Student: The target is the sulfurtransferase complex subunit TusC from Pseudoalteromonas.

Target sequence: MKNILVIQTYSPFDGVKCREALDTALIFAAIDQNVSILFKDDAVFCLHPEQNPALANLKDYFKTLKMLELYDIENIYACKQSLQSRGINISNLHLDCIIVDNAQIKKILLTQDHLVNM

Starting nanobody: EVQLVESGGRLVRTGGSLRLSCAASGLTGRIIRDSWFRQAPGKEREVVADIVVREDIIWHADFVKGRFTISRDNAKNTVYLQMNSLKPEDTAVYYCARTARESGRRTTHWGQGTQVTVSS

Tutor: Every structure and every effect on binding described here is computed, not measured.

Student: Numbering straight along each chain, what does the nanobody swap R106→T in CDR3 do?

Tutor: This mutant is expected to be a much stronger binder, and it becomes the parent sequence. The arginine hydrogen-bonds to the backbone of target E69 and I73, whereas threonine uses its own backbone to bond to target D72. A compact side chain may let the loop settle closer. Elsewhere, binder I57 trades packing against target K107 for V100, and binder R54 loses its salt bridge to target E74.

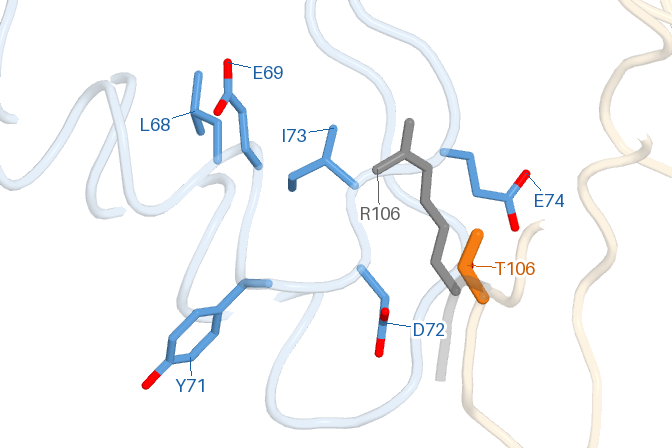
R106→T, with the old side chain gray, the new one orange, and target residues including E69, D72 and I73 blue. In every panel, a dashed line is a polar contact in that particular model; the description keeps to bonds found in a majority of the models.

Student: What about I32→L in CDR1?

Tutor: A much weaker binder is expected, so I32 stays. Both side chains rest against target E74, and binder R54 even regains its salt bridge there. The contacts don't explain the drop.

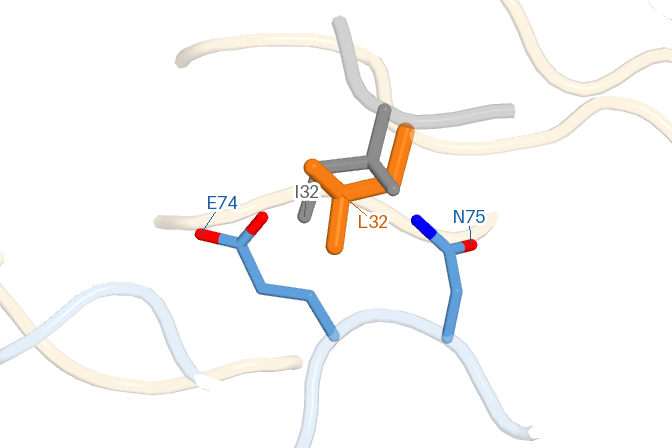
I32→L beside target E74 and N75.

Student: And T99→R in CDR3?

Tutor: It is expected to be a stronger binder, and R99 joins T106 in the parent sequence. Threonine has no stable contact, but arginine hydrogen-bonds to the backbone of target E69, I73 and E74 and forms a salt bridge with E69. Its long, positive side chain seems well suited to these backbone oxygens and acidic groups. Binder R33 and R54 also gain salt bridges, to target D96 and E74 respectively.

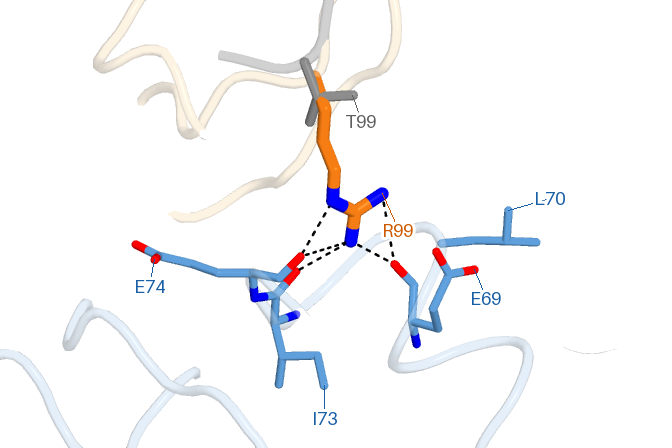
T99→R with target E69, I73 and E74.

Student: What happens with R99→N?

Tutor: That mutant is expected to be a weaker binder. Asparagine keeps none of the arginine's contacts, and binder R33 lets go of target D96 and I98. Although asparagine can donate hydrogen bonds, it is uncharged and probably too short to reach.

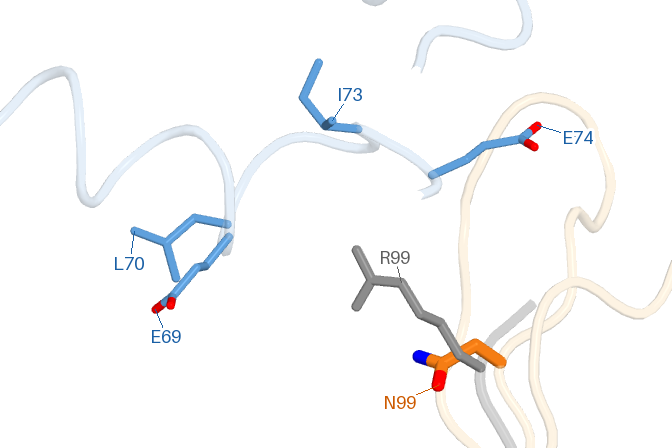
R99→N near target E69, I73 and E74.

Student: And a hydrophobic residue there, R99→I?

Tutor: Again we expect a weaker binder, so R99 stays. Isoleucine finds no lasting partner, and binder R33 loses the same contacts. Threonine, asparagine and isoleucine all leave this site unengaged, which suggests that it calls for arginine's reach and charge.

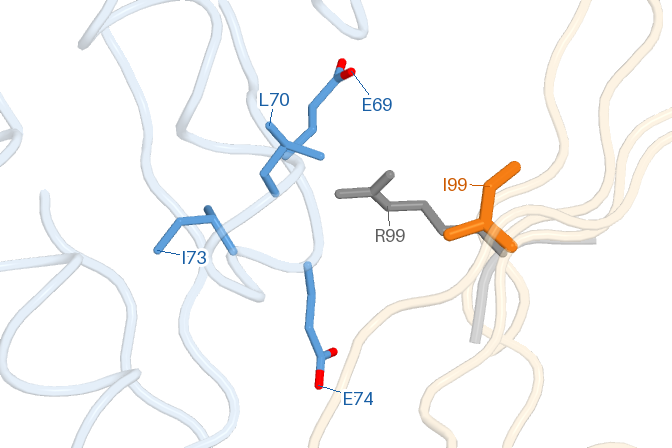
R99→I near target E69, L70, I73 and E74.

Student: How does R30→N in CDR1 fare?

Tutor: It is expected to bind about as well as the parent sequence, which keeps R30. The hydrogen bond to target N34 and the salt bridge to target E74 both vanish without replacement. They may add little because other binder arginines already engage E74.

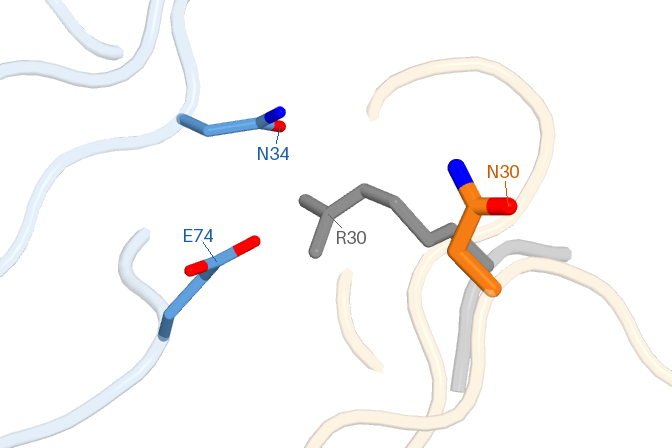
R30→N with target N34 and E74.

Student: What of R101→H in CDR3?

Tutor: Predicted binding is essentially unchanged, and the swap is not kept. Arginine pairs with target D32 and bonds to the backbone of target D72; histidine instead lies against target M1 and bonds to N34. Binder R99 also loses its salt bridge, so gains and losses may roughly cancel.

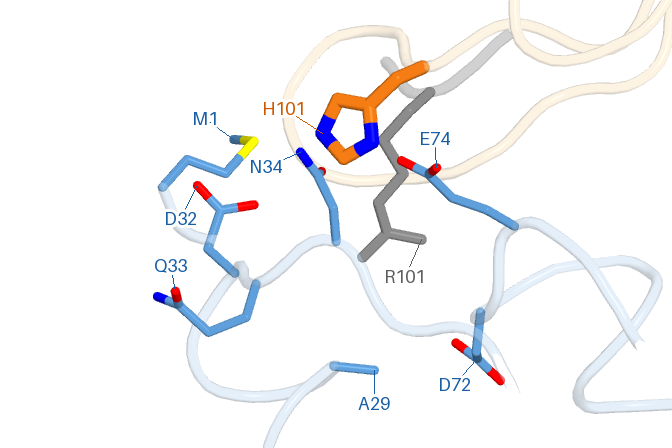
R101→H among target M1, D32, N34 and D72.

Student: What does T106→W do?

Tutor: The mutant is expected to be a much weaker binder. In the parent sequence, T106 nestles against target Y71, shares a backbone-to-backbone hydrogen bond with it, and bonds to the backbone of target I73. Tryptophan spreads across target Y71 through E74 without those bonds, while binder R99 loses its salt bridge and binder R101 its bond to target D72. As with arginine here, bulk appears to obstruct a close fit, and T106 stays.

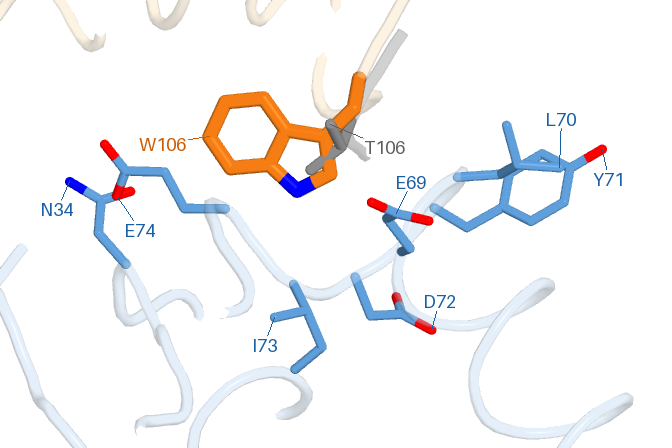
T106→W against target Y71, D72, I73 and E74.

Student: And R101→N?

Tutor: Neither a stronger nor a weaker binder is expected, so R101 remains. Asparagine exchanges the contacts with target D32 and D72 for a hydrogen bond to target N34. Together with histidine, this suggests a position that accepts various polar side chains.

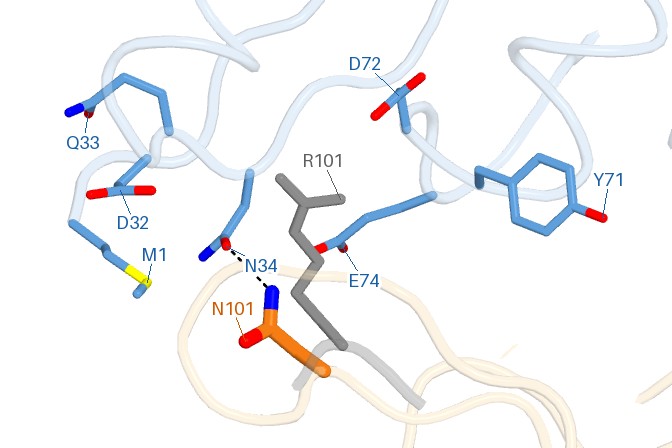
R101→N with target D32, N34 and D72.

Student: What about I58→L in CDR2?

Tutor: It should be a comparable binder by prediction, and I58 is retained. Isoleucine only grazes target Q104, while leucine bonds to it through its backbone, which needs no particular side chain. That may be why the swap matters so little.

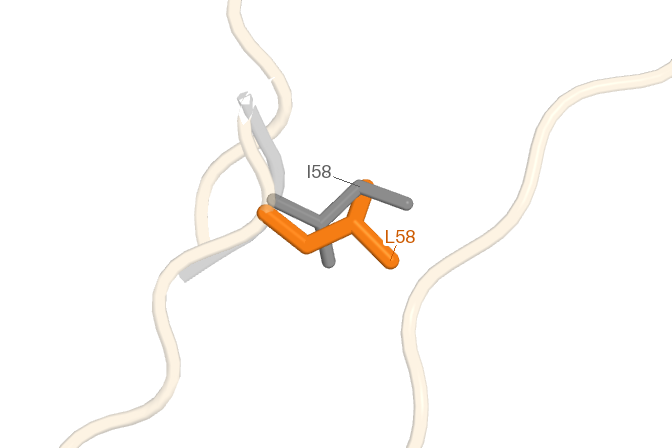
I58→L, with no target residue near enough to be drawn.

Student: How about E55→M, also in CDR2?

Tutor: We expect a much weaker binder. Glutamate lies against I108 and T111 on a target helix and hydrogen-bonds to target T111 and Q112. Methionine preserves the packing but loses those bonds. Its backbone gains a bond to target K107 as binder D56 loses one. The missing polar tip is a likely cause.

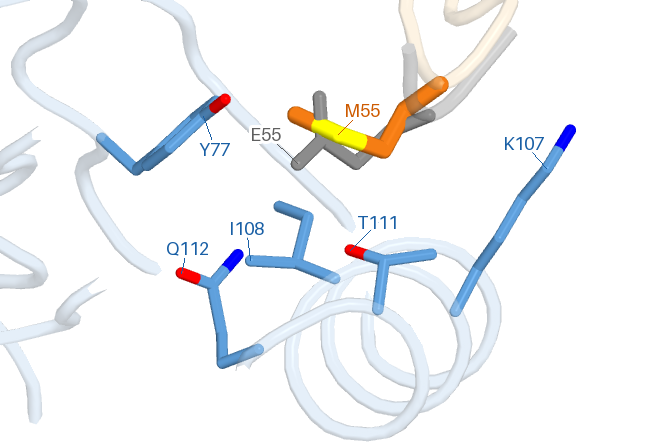
E55→M beside target K107, I108, T111 and Q112.

Student: What does I32→L do now that the parent sequence carries R99?

Tutor: It is expected to be a weaker binder here too. Either residue touches target E74, but hydrogen bonds disappear from binder R33, E55 and G104 to target N75, Q112 and D32, respectively. Isoleucine's branching near the backbone may help hold the loop's shape, though that is only an inference.

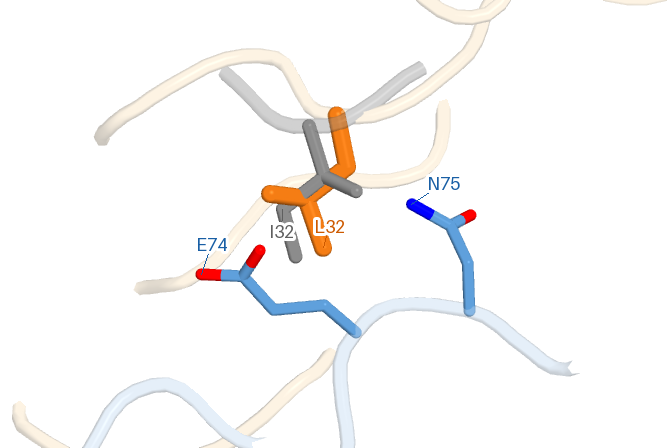
I32→L next to target E74 and N75.

Student: And its CDR1 neighbour, with R33→G?

Tutor: A much weaker binder is expected. Arginine forms salt bridges with target E69 and D96, hydrogen-bonds to N75 and leans on I98. The glycine mutant cannot be placed reliably on the target, so its contacts are unknown, but removing the side chain plausibly removes an anchor.

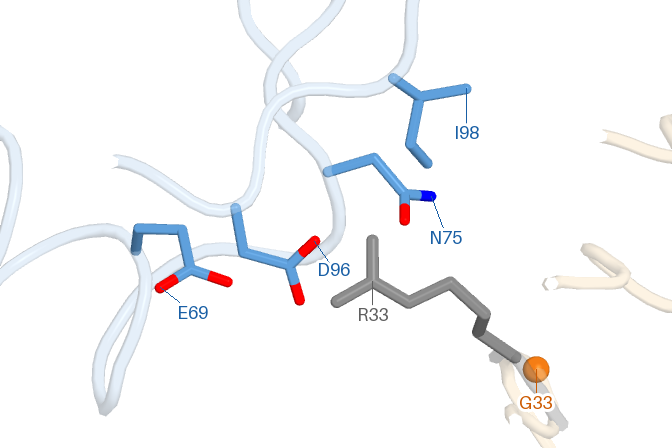
R33→G laid onto the parent's pose, with target E69, N75, D96 and I98.

Student: What happens with E55→S?

Tutor: This one is expected to be a weaker binder. Serine merely brushes target Y77, K107, I108 and T111, and binder D56 loses its backbone bond to K107. Serine is polar, but seemingly too short to reproduce glutamate's packing and hydrogen bonds.

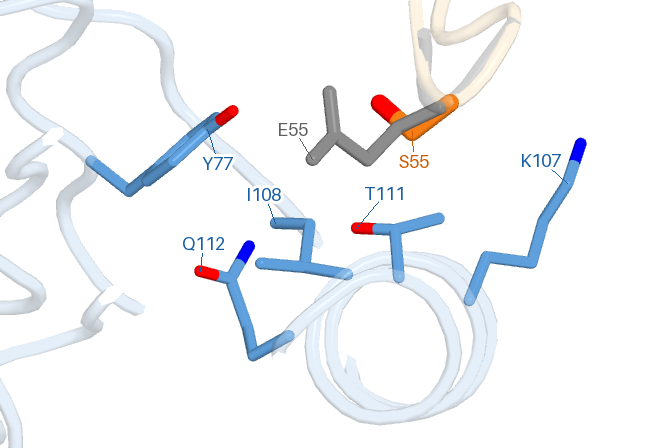
E55→S near target Y77, K107, I108, T111 and Q112.

Student: And G104→D in CDR3?

Tutor: Expected binding stays about level, and the parent sequence keeps glycine. Its backbone hydrogen bond to target D32 gives way to a glancing contact from aspartate, which suggests that this bond contributes little.

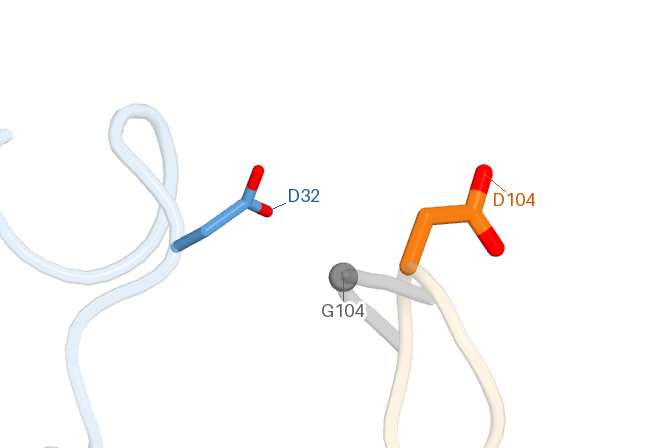
G104→D beside target D32.

Student: How does E55→V fare?

Tutor: The prediction is a weaker binder, so E55 stays. Valine still sits against target I108 and T111, but its side chain cannot hydrogen-bond to T111 or Q112. Taken with methionine and serine, it implies that this position needs both length and a polar end.

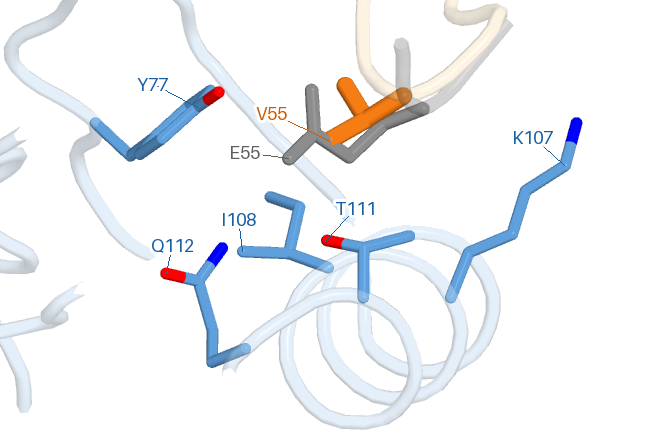
E55→V with target I108, T111 and Q112.

Student: What about R33→Y?

Tutor: It is expected to be a much weaker binder. As with glycine, no trustworthy binding arrangement emerges. Tyrosine is large but has no positive charge for target E69 and D96, so size alone apparently cannot replace arginine.

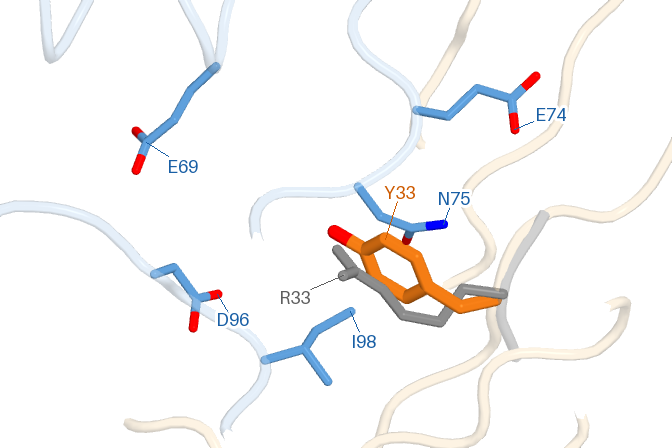
R33→Y overlaid on the parent's pose, with target E69, N75, D96 and I98.

Student: And R54→S in CDR2?

Tutor: We expect a much weaker binder, and R54 is kept. Arginine lies along target N3, hydrogen-bonds to it and pairs with target E74. Serine loses all of this and only skims target T111, while binder R99 loses its salt bridge to target E69. Since binder R30 can give up its own bridge to E74 harmlessly, the N3 contacts may be what sets R54 apart.

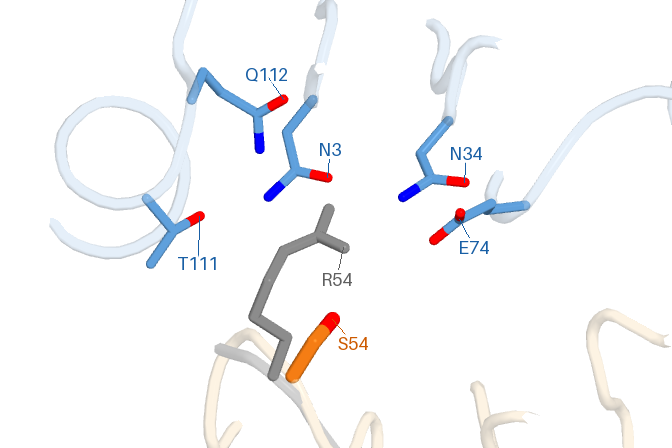
R54→S among target N3, E74 and T111.

Student: What does W59→V in CDR2 do?

Tutor: This mutant is expected to be a stronger binder, and it becomes the parent sequence. Tryptophan hardly reaches target I99, whereas valine packs against I98 on the same strand. Binder F37 now meets target D96, and binder D56 gains a salt bridge to target K107. Some contacts go, including binder R33's bridge to target D96 and binder E55's bond to target T111. The smaller hydrophobic side chain may let the surfaces seat more snugly.

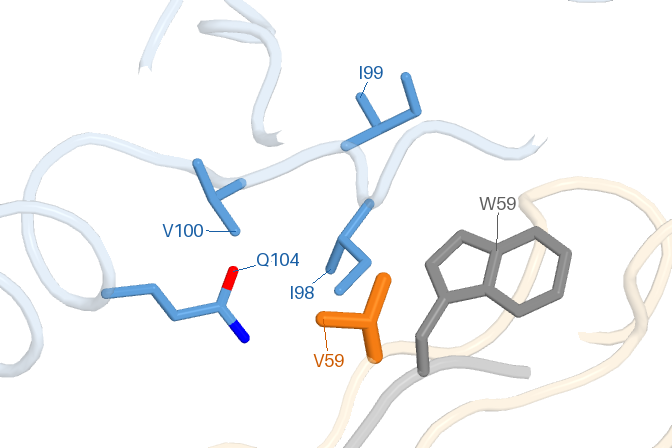
W59→V beside target I98, I99, V100 and Q104.

Student: Which design is best overall?

Tutor: The one combining R106→T, T99→R and W59→V, which is expected to be a much stronger binder than the starting nanobody and has a confidently predicted interface.

Final sequence: EVQLVESGGRLVRTGGSLRLSCAASGLTGRIIRDSWFRQAPGKEREVVADIVVREDIIVHADFVKGRFTISRDNAKNTVYLQMNSLKPEDTAVYYCARRARESGRTTTHWGQGTQVTVSS

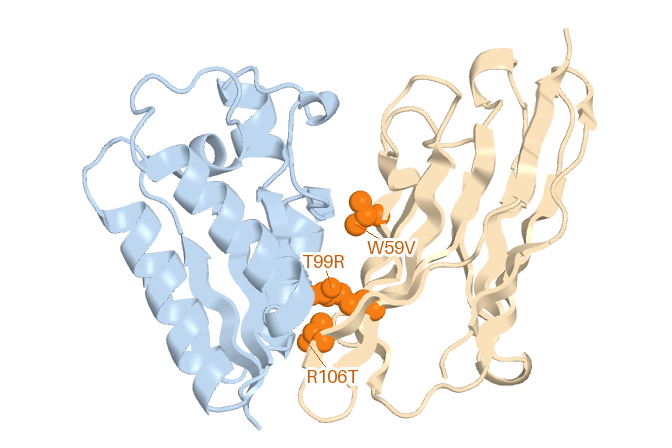
The final complex, with the target pale blue, the binder pale orange, and side chains that differ from the start as orange spheres.

Student: So what does this target want from a binder?

Tutor: The predictions favor long, positive side chains around its acidic stretch from E69 to E74. Binder R33 engages target E69, N75 and I98, binder R54 spans target N3 and E74, and binder R99 reaches target E69 and the nearby backbone. They also favor glutamate at binder position 55, packing against the target helix and bonding to Q112. Compact, branched residues complete the fit: binder T106 by target Y71, binder V59 on target I98, and binder I32 on target E74.

Binder positions 30, 58, 101 and 104 tolerate the swaps tried. The predictions argue against bulk at binder positions 106 and 59, leucine at 32, short or nonpolar side chains at 55, and giving up the arginines at 33, 54 and 99.